Designing a minibinder against the SCO2-like protein RC0042

The target is the SCO2-like protein RC0042 from Rickettsia conorii: MRNNKNQMYIIKIFIALAMITGIIFLCLLYSSLTPSKLKIGVKTSNMDDSPKIKFTLIDQEGKKFDSTHLQGHLSLIYFGTTYSLYDNQTLKRVEDIIKILKKENILVQVVFITLDSEHDTSEVLKKYLEKIDDNFIGLTGRVEDIEQLADQFKVFFYTSKIFDVKTNKYELQHSNFVYLISSQGKFLKHYYLGLPKNG

The starting binder is: SEALMARLEEVFRQIAALELKYYGQQDSFEGALVRAYRGDFEGLHPVKWDPADEARFQALRAEFFQLKRELAAQ

Predicted structure:
Amino acid sequence: MRNNKNQMYIIKIFIALAMITGIIFLCLLYSSLTPSKLKIGVKTSNMDDSPKIKFTLIDQEGKKFDSTHLQGHLSLIYFGTTYSLYDNQTLKRVEDIIKILKKENILVQVVFITLDSEHDTSEVLKKYLEKIDDNFIGLTGRVEDIEQLADQFKVFFYTSKIFDVKTNKYELQHSNFVYLISSQGKFLKHYYLGLPKNG
Amino acid sequence: SEALMARLEEVFRQIAALELKYYGQQDSFEGALVRAYRGDFEGLHPVKWDPADEARFQALRAEFFQLKRELAAQ
């Protein structure tokens, strides 16, 4: 077995492959800076069985935000409240993930939808999200519009009997999924990110 | 009523247990974001449920919303 020359040849091949991979990665990063390259017309995972996403809500700037605003973006939708420790930890974990992906020019729109629109007004959402990521979109609106949208996503929620002295509110319990939405505004899949149990 | 709230909480726990059974061990969330951004949806299909569990989930879902309506009407 020829040791030194063959080992040097193998090492050079690995270095060349790493350099090629790095160049390909940079090219992908540049193409991501031009969102006109998003694939349009690619099928969702389950055709017409996917949830129909239709809503009109109000963002943290007091502007209308409807389901057509999901088009042209890969979106994550998360339902929660601004006063939940669990929801805050989940959004911070999402922010960590998308920040890494952003360095690779993979751009993800994060949409936080309150389940308690009477507490979480546009102004409350704006202050809340500025502490996590000021590019996150926060949505509030009429109670009935929130309930209708949560039902479309099969988000189960209720106000429990557990009083949280830190927030001076009864805890709102809810499904803890993050919903992945295609650039065509179609539901793809939801993920259970797994949070620590009740603390 | 306390009885309605206790039942709602139990139904919620049973729903959550079924959801964890099917969604607790999924593909990589980060990998899914990369694939979806690139338009690769092949691995992003709904998890198939056992038919008995799906029927149970739908019954629990119906009961959950009925209980919420009853509690709201108090």

Every structure and binding outcome here is a computed prediction, with no experimental measurement behind it.

Problem: Phe65, in the binder's third helix, rests against target Phe156. How does the Phe65 to His variant bind compared with the starting design?

Solution: It is predicted to bind more tightly. His65 hydrogen bonds to target Asp151, while binder Lys68 gains a salt bridge to target Glu147. A polar ring probably suits this acidic neighborhood. The substitution is kept.

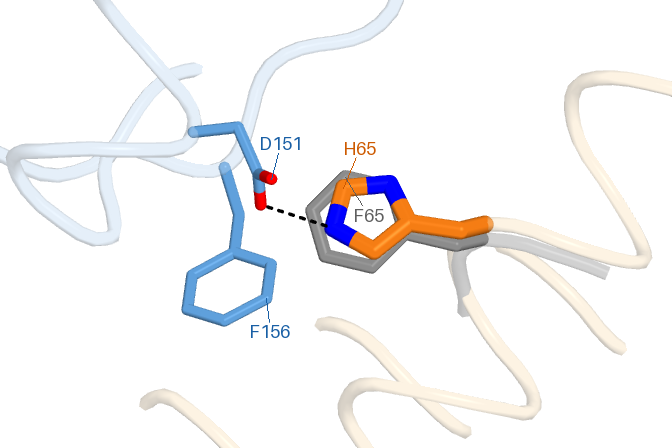
Phe65 to His, with the old side chain gray, the new one orange, and target Asp151 and Phe156 blue. Throughout, dashed lines are the polar contacts of just the one model drawn; the text goes by what most predictions agree on, which may be fewer bonds.

Problem: Binder Glu9, in the first helix, touches target Tyr158, while loop residue Gln25 has no lasting contact. Do Glu9 to Gln and Gln25 to Trp strengthen or weaken the complex?

Solution: They weaken the modelled complex and are dropped. Gln9 still touches target Tyr158 and Trp25 finds no partner, so their contacts do not explain the loss.

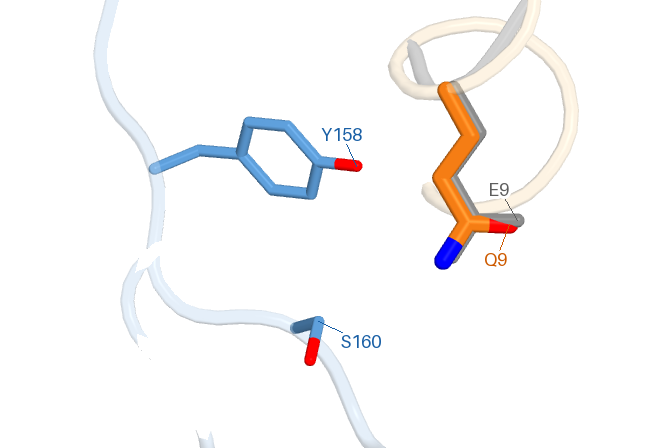
Glu9 to Gln near target Tyr158 and Ser160, with the old binder overlaid on the new pose.

Problem: Leu33, in the binder's second helix, meets target Leu76, Leu101 and Val108; binder Asp40 lies unengaged in a loop. Is the design with Leu33 to Ile and Asp40 to Asn worse than the best design so far?

Solution: No, its predicted binding is equivalent. Ile33 loses target Val108 but retains both leucines, which may be enough. Neither substitution is kept.

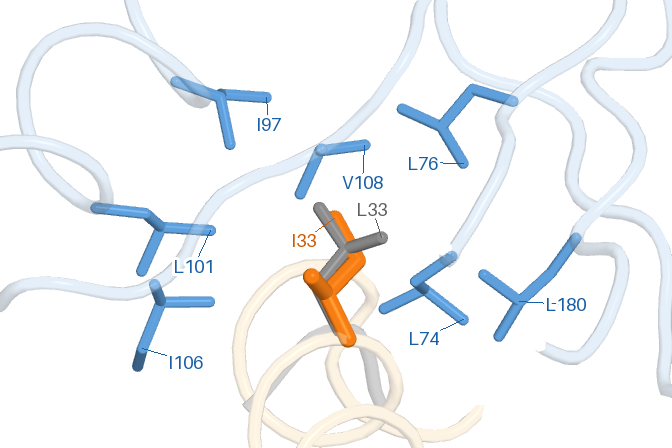
Leu33 to Ile among target Leu76, Leu101 and Val108.

Problem: Binder Lys68, in the third helix, pairs with target Glu147 and hydrogen bonds to the backbone of target Phe157. Does Lys68 to Phe send binding up or down, or leave it flat?

Solution: Far down, in the prediction. The ring only grazes those residues and can form neither polar bond, which likely explains the drop. Lys68 stays.

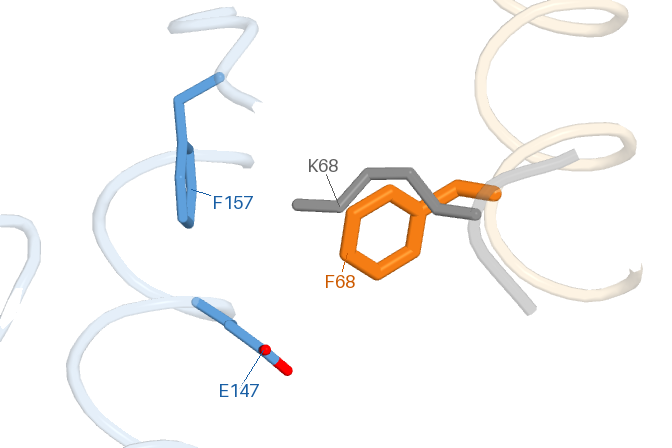
Lys68 to Phe beside target Glu147 and Phe157.

Problem: Phe12, in the binder's first helix, sits among target Phe156, Tyr158, Gln173 and His174; Ala32, in its second, touches target Tyr191. How does the design bind with Phe12 to Tyr and Ala32 to Ser?

Solution: It is expected to bind much like the best design so far. The new hydroxyls bond to the target's His174 backbone and Tyr191, but binder Asp27 loses its bond to that tyrosine, perhaps offsetting them. Neither is kept.

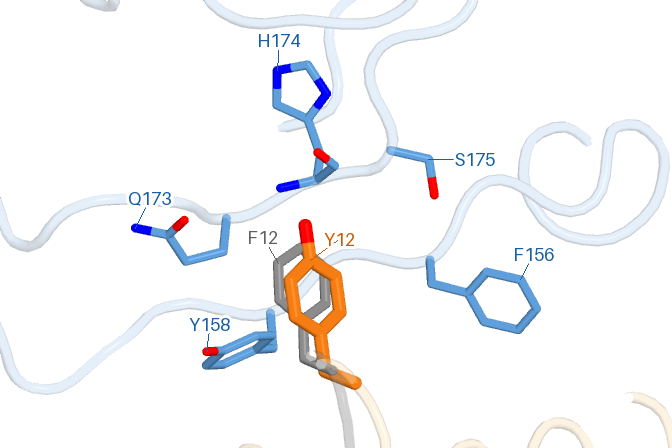
Phe12 to Tyr among target Phe156, Tyr158 and His174.

Problem: Binder Gln26, in the second helix, bonds to the target's His190 backbone and touches its Tyr191; binder loop residue Lys48 has no regular partner. Do Gln26 to Asp and Lys48 to Ser strengthen or weaken the complex?

Solution: They are predicted to weaken it. Asp26 forms a salt bridge with target Lys189, and Ser48 bonds to the backbone of target Lys43. These may not repay the loss of Gln26's contacts. Both are discarded.

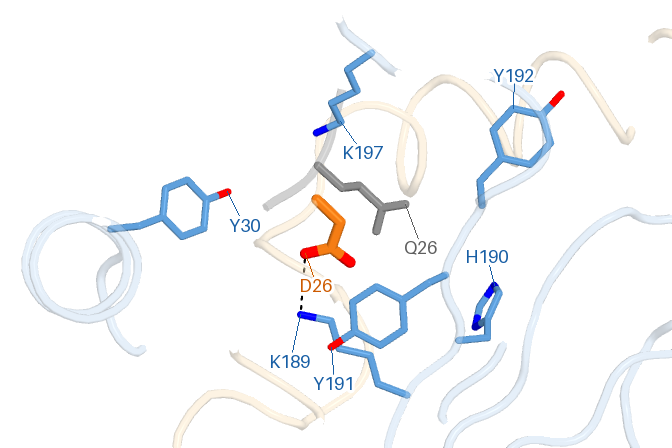
Gln26 to Asp near target Lys189, His190 and Tyr191.

Problem: In the binder's loops, Tyr23 leans on target Phe177 and His190, while Asp50 makes no stable contact. Is binding worse with Tyr23 to Ala and Asp50 to Ser?

Solution: No, it is computed to be about equal. Ala23 only brushes the target, but binder Leu20 now reaches target Phe177, possibly compensating. The pair is not carried forward.

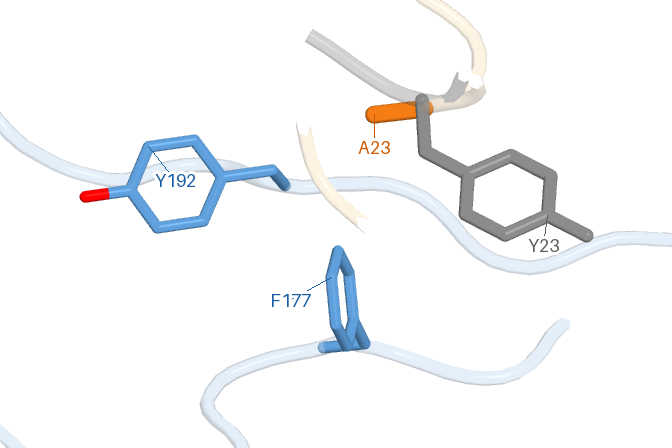
Tyr23 to Ala near target Phe177 and Tyr192, with the old binder overlaid on the new pose.

Problem: Binder Met5, in the first helix, lies against target Tyr158 and Lys161. Is binding up, down or flat with Met5 to Gln?

Solution: Flat, by prediction. Gln5 exchanges contact with target Tyr158 for a hydrogen bond to the backbone of target Thr159, apparently an even trade. The best design so far stands.

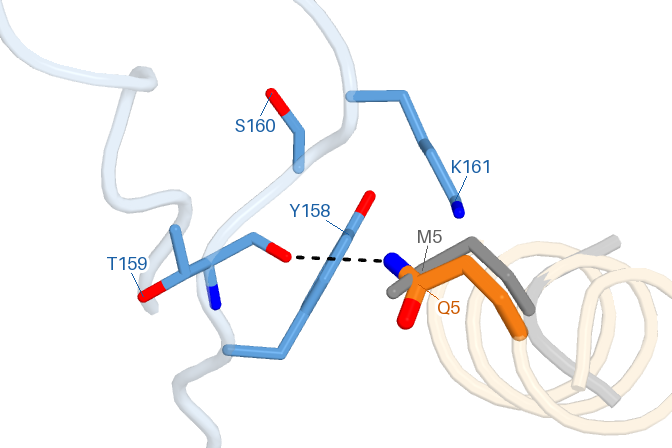
Met5 to Gln beside target Tyr158, Thr159 and Lys161.

Problem: Binder Tyr23 touches target Phe177 and His190, and binder Leu33 sits in the hydrophobic patch around target Leu76. How does the design bind with Tyr23 to Ser and Leu33 to Tyr?

Solution: Its modelled binding is about unchanged. Ser23 retains both neighbors, and Tyr33 bonds to the backbones of target Leu74 and Leu107. However, the binder shifts and its Asp27 loses a salt bridge to target Lys189, so gains and losses may cancel. Neither is kept.

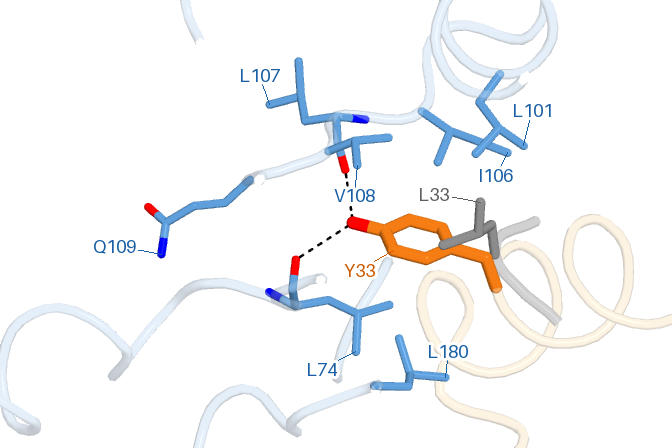
Leu33 to Tyr among target Leu74, Leu101 and Leu107.

Problem: Binder Arg61, in the third helix, forms a salt bridge with target Asp151, bonds to its backbone, and touches target Lys154 and Phe156. Does Arg61 to Phe strengthen or weaken the complex?

Solution: It weakens the predicted complex. Phe61 touches all three residues without polar bonds, and binder Lys68 loses its salt bridge too. Charge pairing seems to matter here, and Arg61 stays.

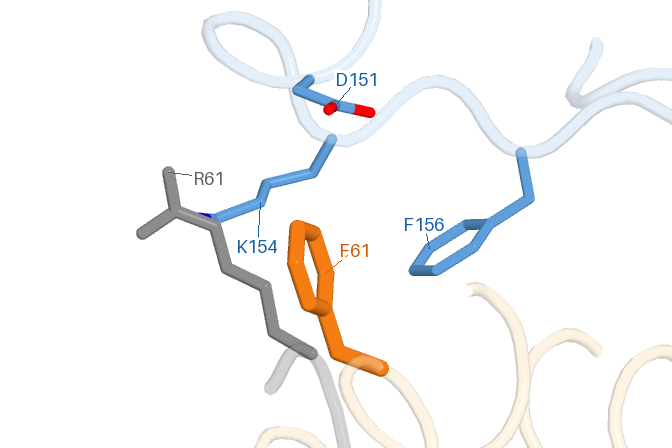
Arg61 to Phe beside target Asp151, Lys154 and Phe156.

Problem: Binder loop residue Trp49 just grazes target Asn46, and Pro51, in the binder's third helix, has no consistent contact. Is binding worse with Trp49 to Glu and Pro51 to Trp?

Solution: Yes, it is predicted to be worse, and both are dropped. Neither new residue engages the target, so the cause is unclear; the binder's own shape may be disturbed.

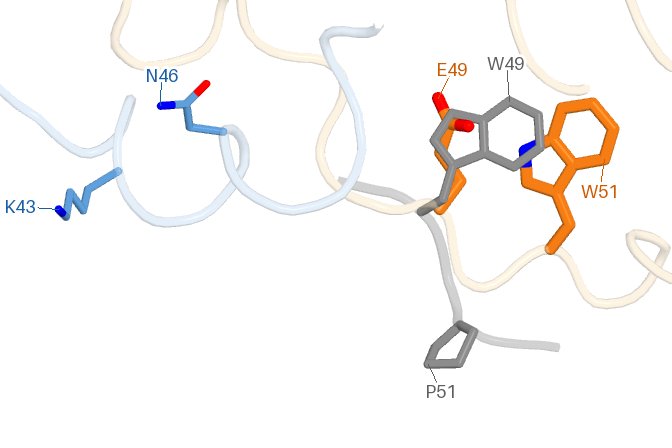
Trp49 to Glu and Pro51 to Trp, with target Lys43 and Asn46.

Problem: Binder Met5 touches target Tyr158 and Lys161, while binder loop residue Gly24 has no settled contact. Is binding up, down or flat with Met5 to Gln and Gly24 to Ala?

Solution: Slightly up in the model, and both are kept. Gln5 again bonds to the backbone of target Thr159. Since that substitution was neutral alone, Ala24 probably tips the balance. It adds no lasting contact but may stiffen the loop.

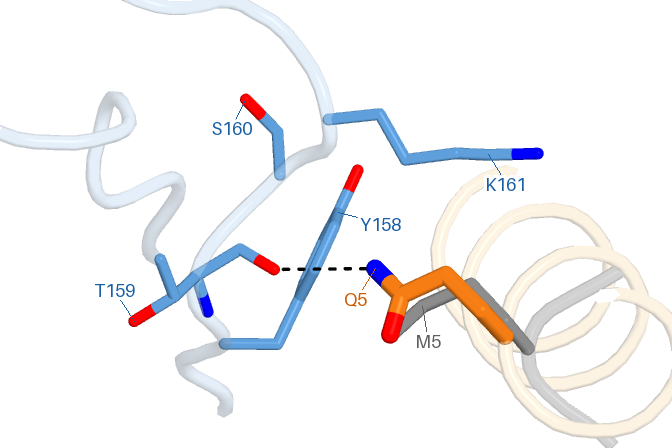
Met5 to Gln near target Tyr158, Thr159 and Lys161.

Problem: Binder Glu19, in the first helix, touches target Phe177; binder Glu42 sits unpartnered in a loop. How does the design bind with Glu19 to Leu and Glu42 to Leu?

Solution: It is expected to bind slightly more weakly than the best design so far. Leu19 adds contact with target Lys154 and Leu42 with target Val42, but binder Gln26 loses its bond to target His190, which may outweigh them. Both are dropped.

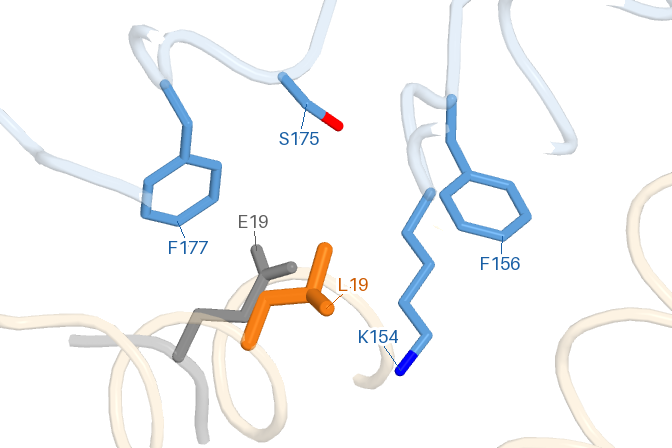
Glu19 to Leu near target Lys154 and Phe177.

Problem: Binder Glu19 meets target Phe177, and Ala36, in the binder's second helix, meets target Leu74. Do Glu19 to Trp and Ala36 to Tyr strengthen or weaken the complex?

Solution: They weaken the computed complex and are not kept. Both rings reach more of the target, and Tyr36 bonds to target Ser183, yet binder Phe12, Leu20 and Asp27 lose contacts. The added bulk may unsettle the surrounding fit.

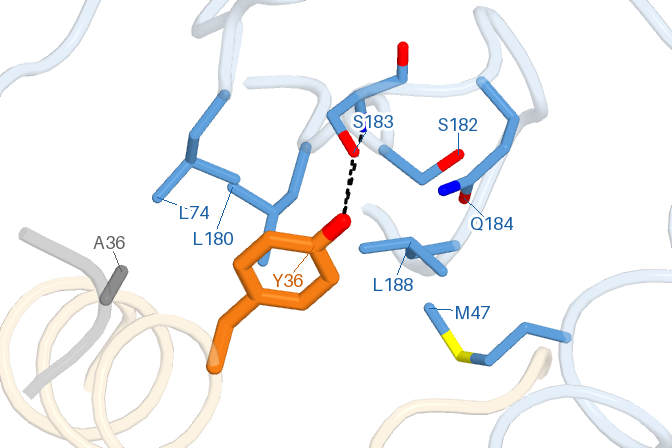
Ala36 to Tyr among target Leu74, Ser183 and Leu188.

Problem: Binder Phe57, in the third helix, rests on target Lys154 and Phe156. Is the Phe57 to Trp variant worse than the best design so far?

Solution: No, it is predicted to be equivalent. Trp57 touches the same residues, suggesting room for a larger ring but no reward. Phe57 stays.

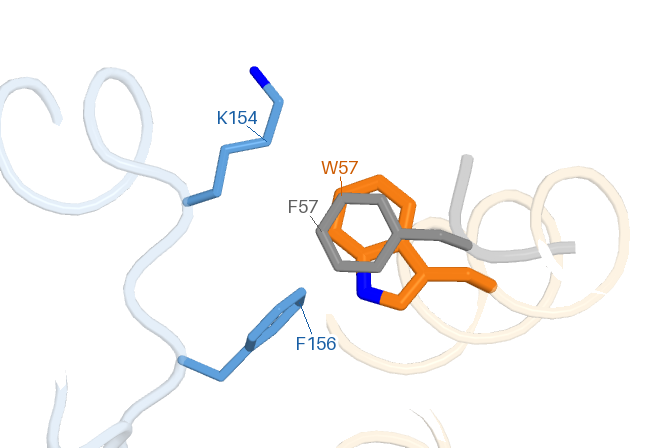
Phe57 to Trp against target Lys154 and Phe156.

Problem: Binder Ile15, in the first helix, touches target Phe156, while binder Lys68 bonds to target Glu147 and Phe157. Is binding up, down or flat with Ile15 to Phe and Lys68 to Leu?

Solution: Sharply down, by prediction, and both are discarded. Phe15 still meets target Phe156, but Leu68 loses hold of the target. Given the earlier result at position 68, losing lysine is the likelier cause, though Phe15 is not tested alone.

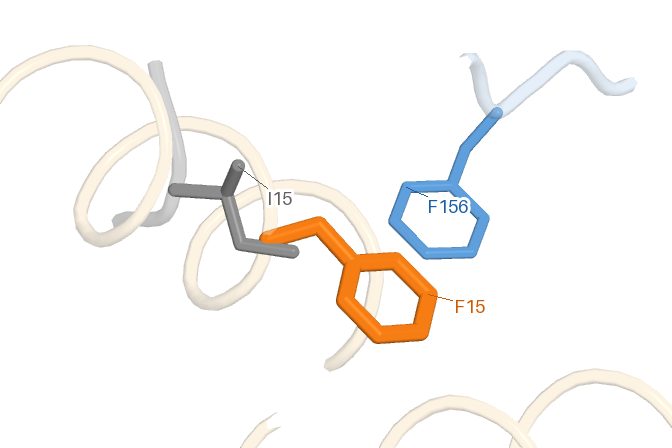
Ile15 to Phe beside target Phe156.

Problem: Binder Glu19 and Tyr23 both touch target Phe177, and Tyr23 also meets target His190. How does the design bind with Glu19 to Gln and Tyr23 to Ala?

Solution: It is predicted to bind more tightly, and both are kept. Gln19 hydrogen bonds to the backbone of target Lys154, and its own backbone bonds to target His190. Ala23 retains the tyrosine's neighbors, while binder Ala24 pairs backbone to backbone with target His190. Together, a neutral amide and a smaller side chain may let the loop settle closer.

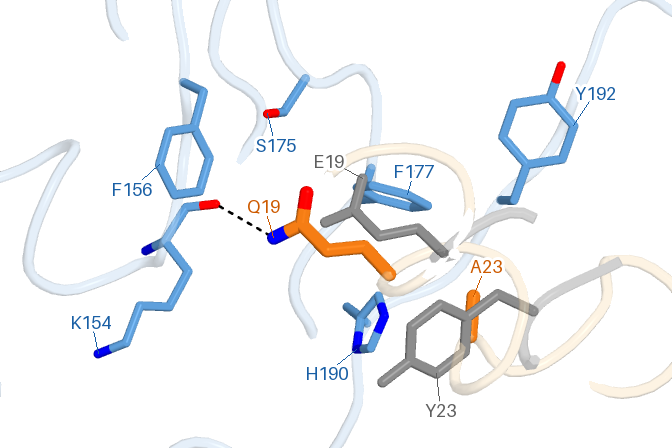
Glu19 to Gln and Tyr23 to Ala near target Lys154, Phe177 and His190.

Problem: Binder Gln5 bonds to target Thr159 and touches target Lys161; binder Gln19 bonds to target Lys154 and His190. Do Gln5 to Arg and Gln19 to Glu strengthen or weaken the complex?

Solution: They weaken it in the model and are dropped. Arg5 preserves its position's contacts, but Glu19 loses both hydrogen bonds. A glutamate side chain cannot donate a hydrogen bond to a backbone carbonyl, which may explain the loss.

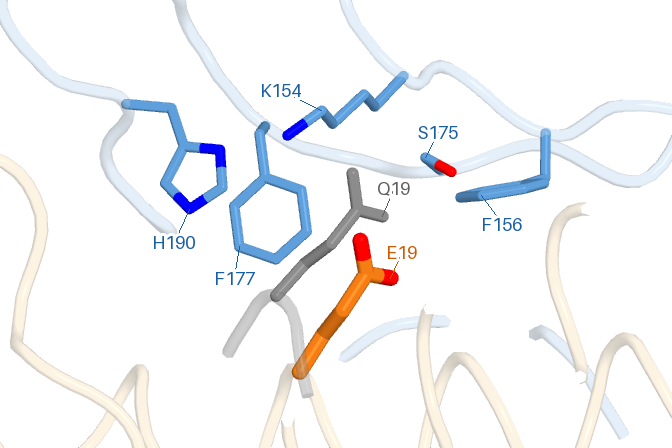
Gln19 to Glu near target Lys154, Phe177 and His190.

Problem: Binder Gln5 contacts target Thr159 and Lys161, and binder Phe12 lies against target Phe156, Tyr158 and His174. Is binding worse with Gln5 to Arg and Phe12 to Tyr?

Solution: No, predicted binding is about the same, and neither is kept. Tyr12 bonds to the backbones of target His174 and Ser175, while Arg5 sits near the like charge of target Lys161. These effects may be small or may cancel. Arg5's apparent tolerance points toward Glu19 as the previous design's weakness.

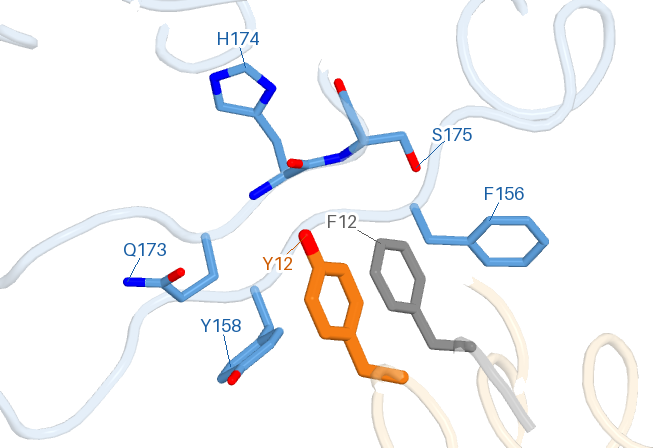
Phe12 to Tyr among target Phe156, His174 and Ser175.

The best design overall carries Met5 to Gln, Glu19 to Gln, Tyr23 to Ala, Gly24 to Ala and Phe65 to His. Its interface is confidently modelled, and it is predicted to bind far better than the starting design.

Its sequence is: SEALQARLEEVFRQIAALQLKYAAQQDSFEGALVRAYRGDFEGLHPVKWDPADEARFQALRAEFHQLKRELAAQ

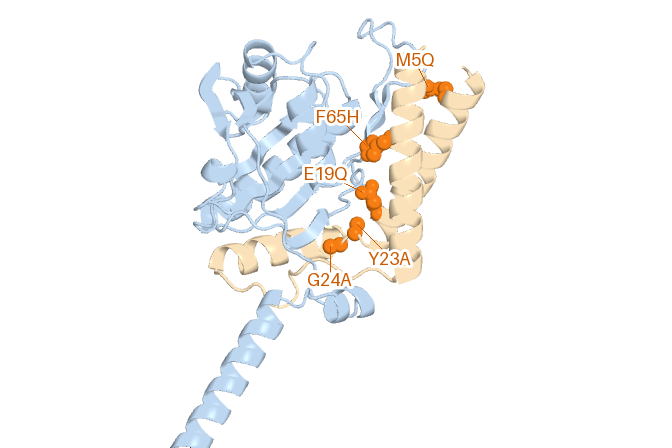
The whole final complex, with the target pale blue, the binder pale orange and the substituted side chains as orange spheres.

The predictions favor a binder that covers two hydrophobic patches. Binder Leu8, Phe12, Ile15, Phe57 and Phe64 gather around target Phe156 and Tyr158, while binder Phe29, Leu33, Val34, Ala36 and Tyr37 cover the surface around target Leu74, Leu76, Leu101 and Ile106. Designs that add bulk or hydroxyls to these groups show no predicted gain.

Between the patches, the favored combination is glutamine at binder position 19 with alanines at 23 and 24, where the loop bonds to the target's backbone. In the third helix, the predictions favor positive side chains: Arg61 for target Asp151, and especially Lys68 for the backbone of target Phe157. Histidine is preferred to phenylalanine at binder position 65, although its hydrogen bond does not persist in the final model. Above all, they argue against trading Arg61 or Lys68 for hydrophobic residues, or assuming that more contact means tighter binding.